# Reading a nanobody interface through its substitutions

The target is a TfoX N-terminal domain-containing protein from the Terrabacteria group.

Target sequence: MPVKPELREQVEAAIMSRGEVTPRNMMGTTAYMVRGRMFAFWVADGLVAKLSDRARQEFLDRKLGALFQGPQGRGFGEWTRLHLEKQDDLPAVLEGAKHAYEYVRGSAEGAPRSKAKRKGRRK

Starting nanobody, numbered sequentially along the chain: EVQLVESGGGLVQPGGSLRLSCTTSTSTVTFFARGWYRQAPGKQRELVASIFYNGYTWYADSMKGRFTISRDNARNTVFLEMNNLTTEDTAVYYCNAFTLPEGDEVDHYWGQGTQVTVSS

Modelled complex:
Amino acid sequence: MPVKPELREQVEAAIMSRGEVTPRNMMGTTAYMVRGRMFAFWVADGLVAKLSDRARQEFLDRKLGALFQGPQGRGFGEWTRLHLEKQDDLPAVLEGAKHAYEYVRGSAEGAPRSKAKRKGRRK
Amino acid sequence: EVQLVESGGGLVQPGGSLRLSCTTSTSTVTFFARGWYRQAPGKQRELVASIFYNGYTWYADSMKGRFTISRDNARNTVFLEMNNLTTEDTAVYYCNAFTLPEGDEVDHYWGQGTQVTVSS
């Protein structure tokens, strides 16, 4: 069920070998950022990756992952959880992580960046 | 606009227990994770526990076994049950909520904090 450390290390090494990747600790999980935008993060039983509609459908059709959905069926947009239970899962997870990186990095190149904003904090 | 309101802090003797609550204003925002940070005087803020949208939980090593995070989604509330408290647990405890960006930046929301004091 939980991702084995050696599998996680191999995926992380591949992710981190790409340019402009920054890891962030997000409430006890590691997320990977490119150009200020998140493209993948860990949950206990897999890597959640932001995939284009086409890539997401291919992974779902091949049963290589599942839709990443919130409570009551509310979706988290383009997020897909990639199964990573054994060594044989690695090629698909690595390809999914690559797609997520390229997809998010490409989307960020032309988009204007928001200015920093306060988000519900009170002191 | 999302607002987080903590409650349940106070003074407790060593070995005692407290239950913190964090209620989120009514919102259409779907939170990826909610959790608790704490900050003791002169120390950096540290993550204590988190609960993800799918119910998965995470605990800092020093809290594991003593603290339990849970939620009541119908009431938009997250709880932190703290047992076997020691003076080392004295801190301001902050509720935090986190949304996954829709193609953009990460959004965090913070509460105002609630004081927990463990003292004889």
């Amino acid at each position: 069920m939980p991702v084995k450390p050696e599998l996680r290390e191999q995926v992380e090494a591949a992710i981190m070998s790409r340019g402009e990747v920054t890891p962030r600790n997000m409430m006890g999980t590691t997320a990977y950022m490119v150009r200020g935008r998140m493209f993948a993060f860990w949950v206990a039983d897999g890597l959640v990756a932001k995939l284009s509609d086409r890539a997401r459908q291919e992974f779902l059709d091949r049963k290589l992952g599942a839709l990443f959905q919130g409570p009551q069926g509310r979706g988290f947009g383009e997020w897909t959880r990639l199964h990573l239970e054994k060594q044989d899962d690695l090629p698909a997870v690595l390809e999914g992580a690559k797609h997520a990186y390229e997809y998010v990095r490409g989307s960020a190149e032309g988009a204007p960046r928001s200015k920093a904003k306060r988000k519900g904090r009170r002191k | 606009e999302v607002q987080l309101v903590e409650s349940g802090g106070g003074l407790v003797q060593p070995g005692g227990s407290l239950r913190l609550s964090c209620t989120t204003s009514t919102s259409t925002v779907t939170f990826f994770a909610r959790g608790w940070y704490r900050q003791a005087p002169g120390k950096q803020r540290e993550l204590v526990a988190s609960i993800f949208y799918n119910g998965y939980t995470w605990y800092a090593d020093s809290m594991k076994g003593r603290f339990t995070i849970s939620r009541d989604n119908a009431r938009n509330t997250v709880f932190l049950e703290m047992n076997n408290l020691t003076t080392e647990d004295t801190a301001v405890y902050y509720c935090n909520a986190f949304t996954l960006p829709e193609g953009d930046e990460v959004d965090h929301y913070w509460g105002q904090g609630t004081q927990v004091t463990v003292s004889s």

Every structure and binding effect here is a computer prediction, and none is a measurement.

## The binder's loops around target Met27

What happens to the binder with tyrosine in place of Phe32, isoleucine in place of Ala33, tyrosine in place of Val106 and tryptophan in place of Asp107? The variant scores below the parent sequence, meaning the best design so far, and is dropped. In the parent, Phe32 rests against target Phe41 and Phe68, Ala33 meets target Met27, and Asp107 pairs with target Lys119. The variant cannot be placed reliably, so the cause stays open.

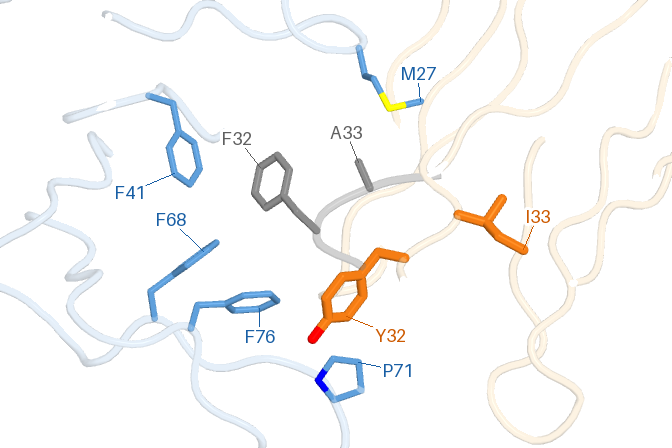
Tyr32 and Ile33 overlaid on the parent pose near target Met27, Phe41 and Phe68, with old side chains gray, new ones orange and target residues blue. In every panel, a dashed line is a polar contact in that particular model; the discussion ignores those that don't recur across predictions.

How about proline in place of Gly35, serine in place of Asn96, methionine in place of Phe98 and valine in place of Leu100? Predicted affinity falls, and no dependable pose emerges. Asn96 and Phe98 normally cover target Met27 and Met26, while Leu100 reaches target Phe41, Phe76 and Trp79. Smaller side chains may leave gaps, or proline may distort the backbone.

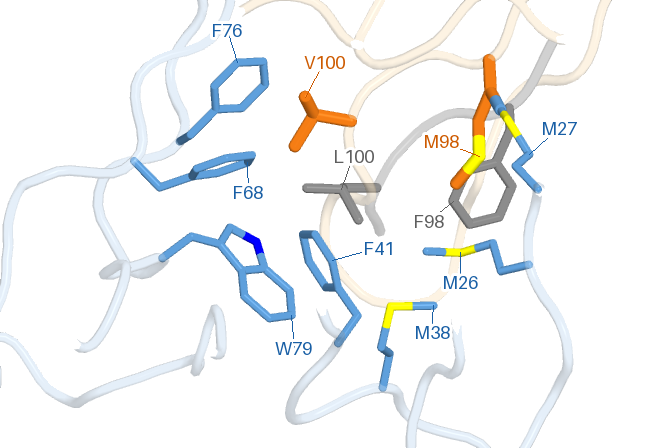
Val100 and Met98 with target Met26, Met27, Phe76 and Trp79.

What follows from glycine in place of Arg34, histidine in place of Tyr56, and phenylalanine in place of both Leu100 and Tyr109? The variant scores level with the parent, which stays. In a shifted pose, His56 still meets target Ala44, and Phe100 keeps target Phe76 and Trp79 but loses Phe41. New contacts elsewhere may offset the losses.

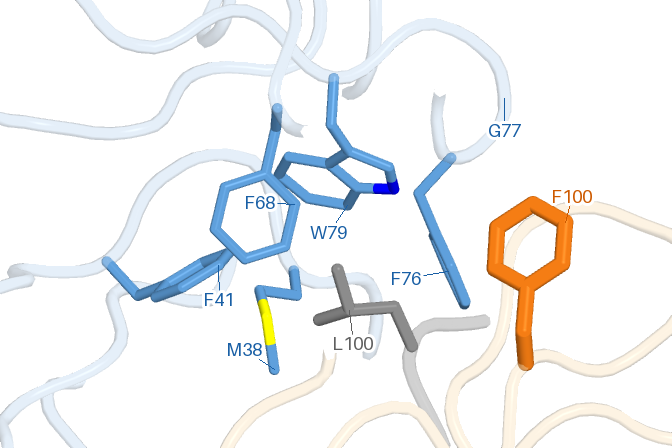
Phe100 with target Phe41, Phe76 and Trp79.

What do threonine in place of Ser50, leucine in place of Phe52 and alanine in place of Asp104 do? They are predicted to impair binding. In the parent, Ser50 hydrogen-bonds to the backbone of target Met27 and Phe52 leans on target Thr29, while Asp104 has no lasting partner. Threonine's extra methyl might crowd that bond, but the new pose is too uncertain to tell.

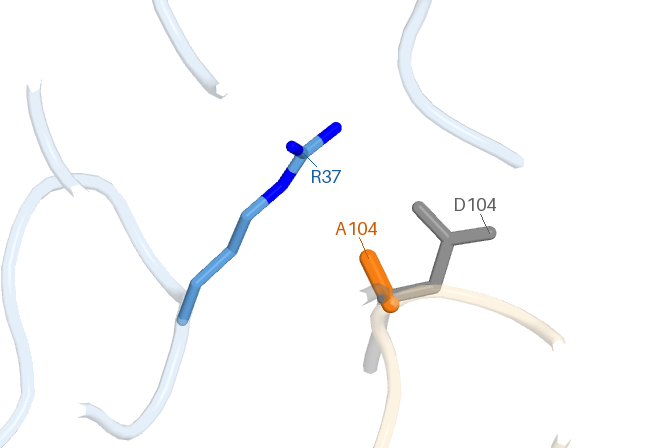
Ala104 overlaid on the parent pose near target Arg37.

And arginine in place of Thr28, aspartate in place of Ser50 and tryptophan in place of Phe52? This variant is predicted to bind worse, with no trustworthy pose. The substitutions affect the same patch, plus Thr28, whose backbone bonds to target Arg74. A charge against the nonpolar side chain of target Met27 could be costly, as could tryptophan's bulk.

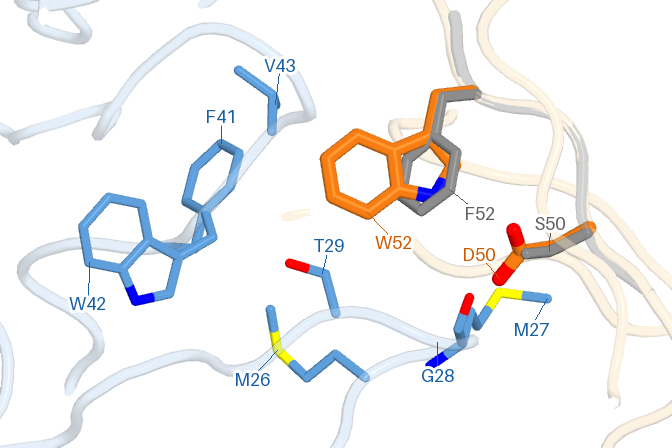
Trp52 and Asp50 overlaid on the parent pose near target Met27, Gly28 and Thr29.

## CDR3 near target Arg37, and the aromatic patch

What comes of alanine in place of Glu102 and glycine in place of Asp104? Predicted affinity rises, and this becomes the parent sequence. Glu102 only grazed target Lys50, and Asp104 had no steady contact. Now the pose shifts, the Ala102 backbone bonds to that lysine, and Gly104 makes a main-chain hydrogen bond with the backbone of target Met38. Shedding both acidic side chains may let the loop settle closer.

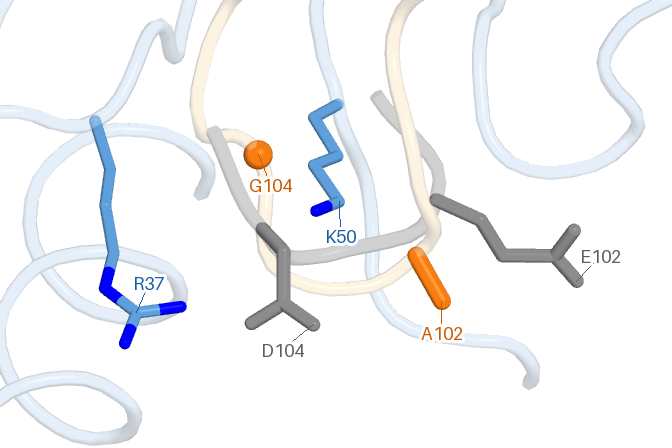
Gly104 and Ala102 with target Arg37 and Lys50.

Does tyrosine in place of Glu105 make a difference? Predicted binding is about unchanged, so the parent stays. Glutamate's salt bridge to target Arg37 gives way to a hydrogen bond with it and packing against target Gly36, Arg37 and Arg113, apparently an even trade.

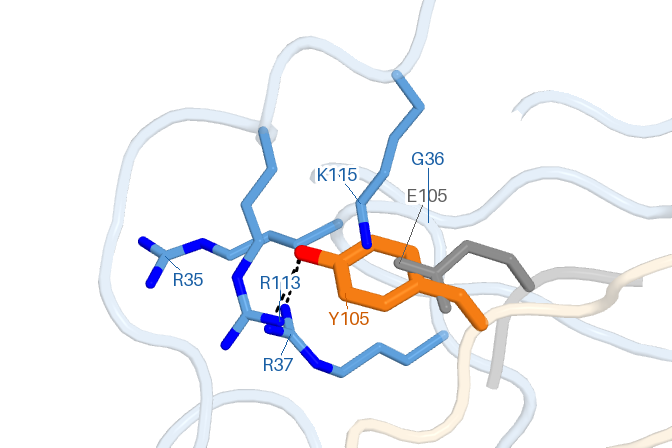
Tyr105 with target Gly36, Arg37 and Arg113.

What about aspartate in place of Asn54? It scores below the parent. Both side chains lie against target Phe68, and a carboxylate probably pays more than a neutral amide for losing water beside a ring. Neighboring Tyr53 also moves its hydrogen bond from the backbone of target Phe68 to that of Gly75.

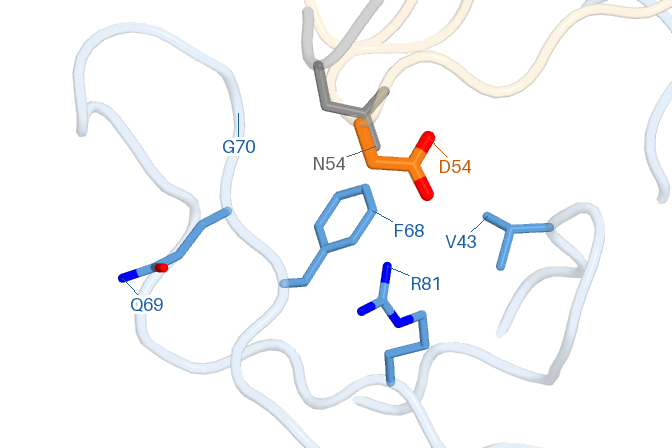
Asp54 with target Val43, Phe68 and Gln69.

How does the binder fare with methionine in place of Phe52, isoleucine in place of Phe98, aspartate in place of Ala102 and tyrosine in place of Glu105? It is predicted to bind better, and all four substitutions carry forward. In a shifted pose, Met52 nestles against target Thr29, Phe41 and Phe68, whereas Phe52 made only glancing contacts. Ile98 keeps target Met26 and Met27, Asp102 gives up the bond to target Lys50, and Tyr105 lies along target Arg37. Flexible methionine may fit the aromatic patch better, but only Tyr105 has been tried alone, to little effect.

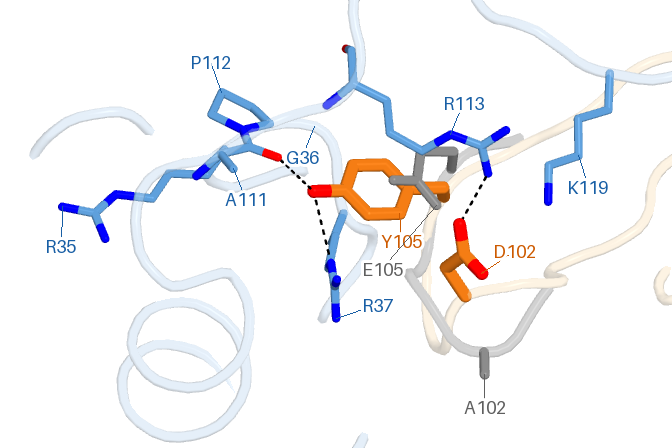
Tyr105 and Asp102 with target Gly36, Arg37, Pro112 and Arg113.

Where do leucine in place of Phe32, lysine in place of Trp58 and arginine in place of Pro101 lead? The variant scores above the parent and replaces it. Leu32 keeps target Met38, Phe41 and Phe76 and adds Phe68. Lys58 preserves tryptophan's hydrogen bond to the backbone of target Gly28, and Arg101 bonds to that of target Ala111, where proline had no stable partner. Any of the three could contribute.

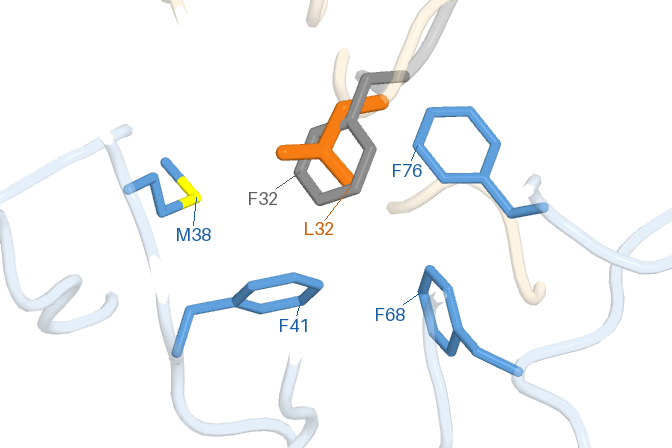
Leu32 with target Met38, Phe41, Phe68 and Phe76.

What would you expect from tryptophan in place of Gly104? It is predicted to improve binding and joins the parent sequence. The main-chain bond to target Met38 survives, while the indole meets target Arg37, Lys50, Val104 and Ser107. Arginine and lysine have long carbon stems, so a broad ring plausibly covers surface that glycine leaves bare. Binder Gly103 also switches its backbone bond from target Arg37 to Lys50.

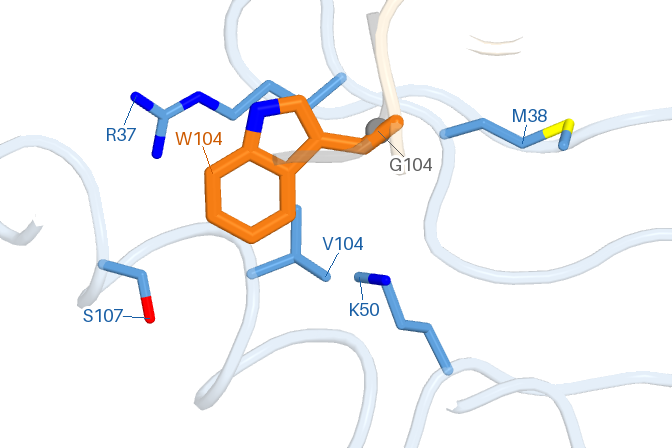
Trp104 with target Arg37, Met38, Lys50, Val104 and Ser107.

What of leucine in place of Ala33 together with aspartate in place of Asn54? Predicted affinity falls sharply, and the binder has no reliable placement. In the parent, Ala33 sits against target Met27 and Asn54 against target Phe68. Aspartate alone was unfavorable in an earlier parent, and leucine may add crowding at the methionine.

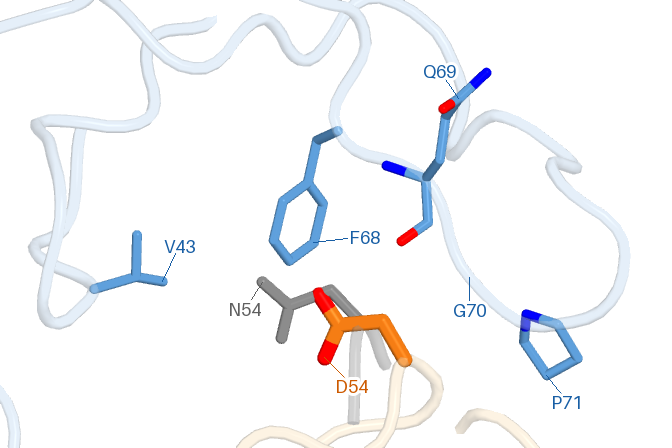
Asp54 overlaid on the parent pose near target Phe68, Gln69 and Gly70.

## The CDR3 turn and the CDR2 face

How does serine in place of Gly103 compare? It is predicted to bind worse. Glycine's backbone bond to target Lys50 disappears, and serine merely brushes target Lys50 and Trp79. The turn may need a backbone shape that glycine adopts most easily.

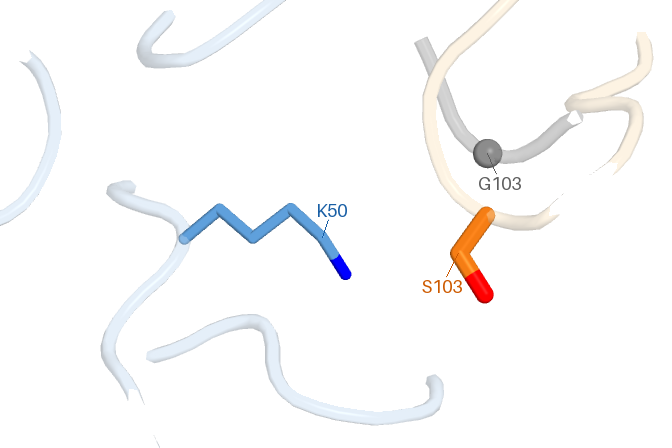
Ser103 with target Lys50.

What if serine in place of Gly103 comes with valine in place of Tyr53 and tyrosine in place of Asp107? The variant scores far below the parent. Tyr53 spreads across target Phe68 through Pro71, Gly75 and Phe76, and bonds to the backbone of target Arg74 and Gly75. Valine retains only the two phenylalanines. Position 107 has no lasting contact either way, so losing Tyr53 likely adds to serine's cost.

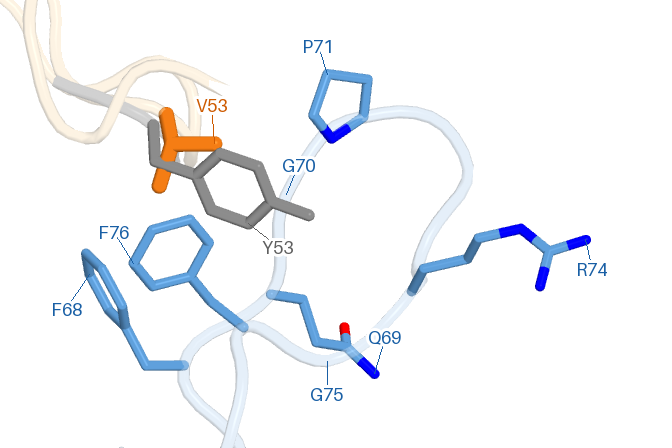
Val53 with target Phe68, Pro71, Arg74, Gly75 and Phe76.

What results from glycine in place of Ser50 and tyrosine in place of Gly103? The pair is predicted to impair binding severely. Gly50 lacks the hydroxyl that bonds to target Met27, and binder Lys58 loses its bond to target Gly28. Tyr103 reaches target Gly77 but forfeits the bond to target Lys50. Either site could account for the drop.

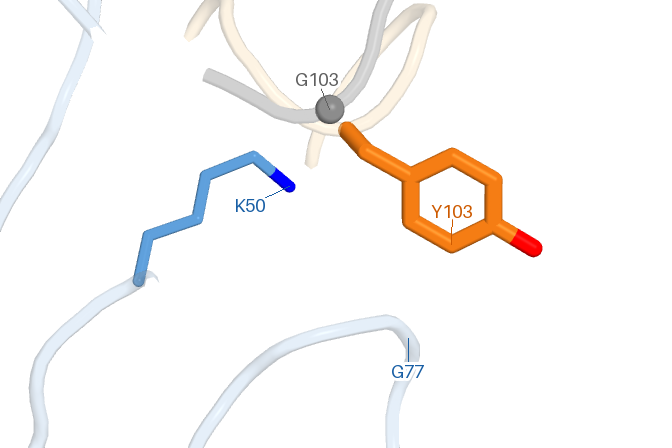
Tyr103 with target Lys50 and Gly77.

And leucine in place of Ser50 with glutamine in place of Leu100? Predicted affinity falls. The binder adopts a different pose, with Leu50 on target Glu9 and Gln100 just skimming target Arg18. Leucine cannot supply serine's bond to target Met27, and polar glutamine probably suits target Met38, Phe76 and Trp79 less well than Leu100 does.

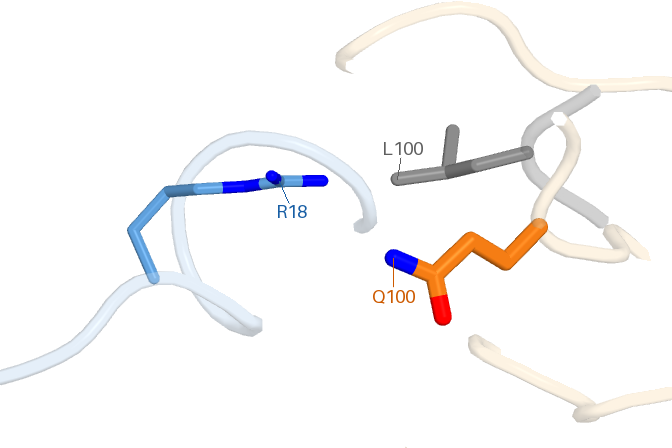
Gln100 near target Arg18, with the parent binder overlaid on the new pose.

What happens with asparagine in place of Tyr53 and histidine in place of Lys58? The variant is predicted to bind far worse. The pose shifts, Asn53 keeps only target Phe76, and His58 loses the bond to target Gly28. Both replacements may be too short to reach the target backbone, though their effects cannot be separated.

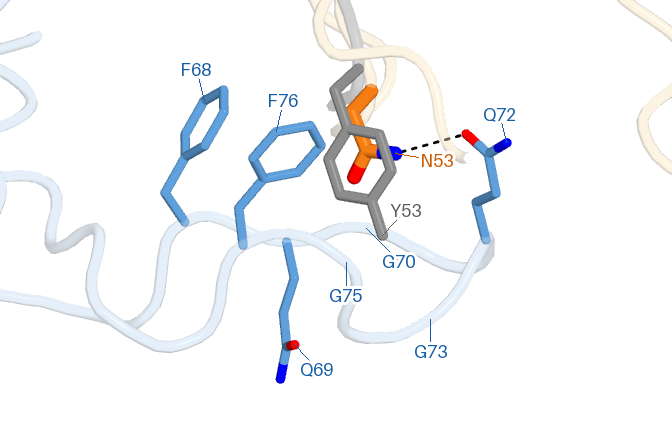
Asn53 with target Phe68, Gln69, Gly70, Gly75 and Phe76.

## The whole interface

The best design is the variant that introduces Trp104, and it scores far above the start. It also carries Leu32, Met52, Lys58, Ile98, Arg101, Asp102 and Tyr105.

Its sequence: EVQLVESGGGLVQPGGSLRLSCTTSTSTVTFLARGWYRQAPGKQRELVASIMYNGYTKYADSMKGRFTISRDNARNTVFLEMNNLTTEDTAVYYCNAITLRDGWYVDHYWGQGTQVTVSS

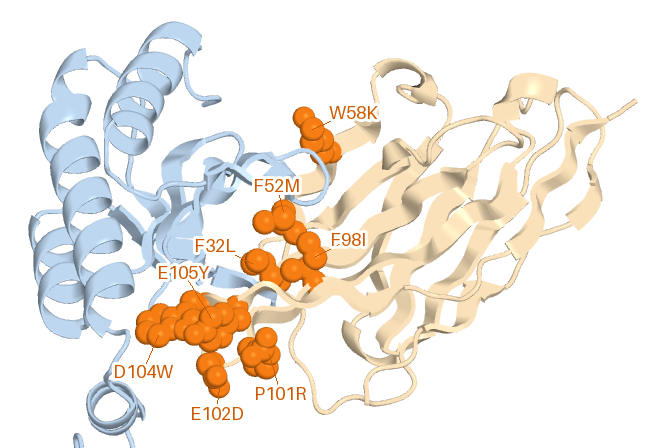
The final complex, with the target pale blue, the binder pale orange and side chains that differ from the start as orange spheres.

The predictions favor nonpolar side chains at binder positions 32, 52, 98 and 100, against the target's methionines and aromatic rings. Around target Met27 and Gly28, they favor small Ala33, the hydroxyl of Ser50 and a long hydrogen-bond donor at 58. Tyrosine at 53 supplies both broad packing and bonds to the target backbone. In CDR3, they favor glycine at 103 followed by tryptophan at 104, beside target Arg37 and Lys50.

They argue against aspartate at 54 and against replacing Gly103. Less directly, since the evidence comes from combined substitutions, they also disfavor shrinking Tyr53, replacing Ser50, enlarging Ala33 or making position 100 polar.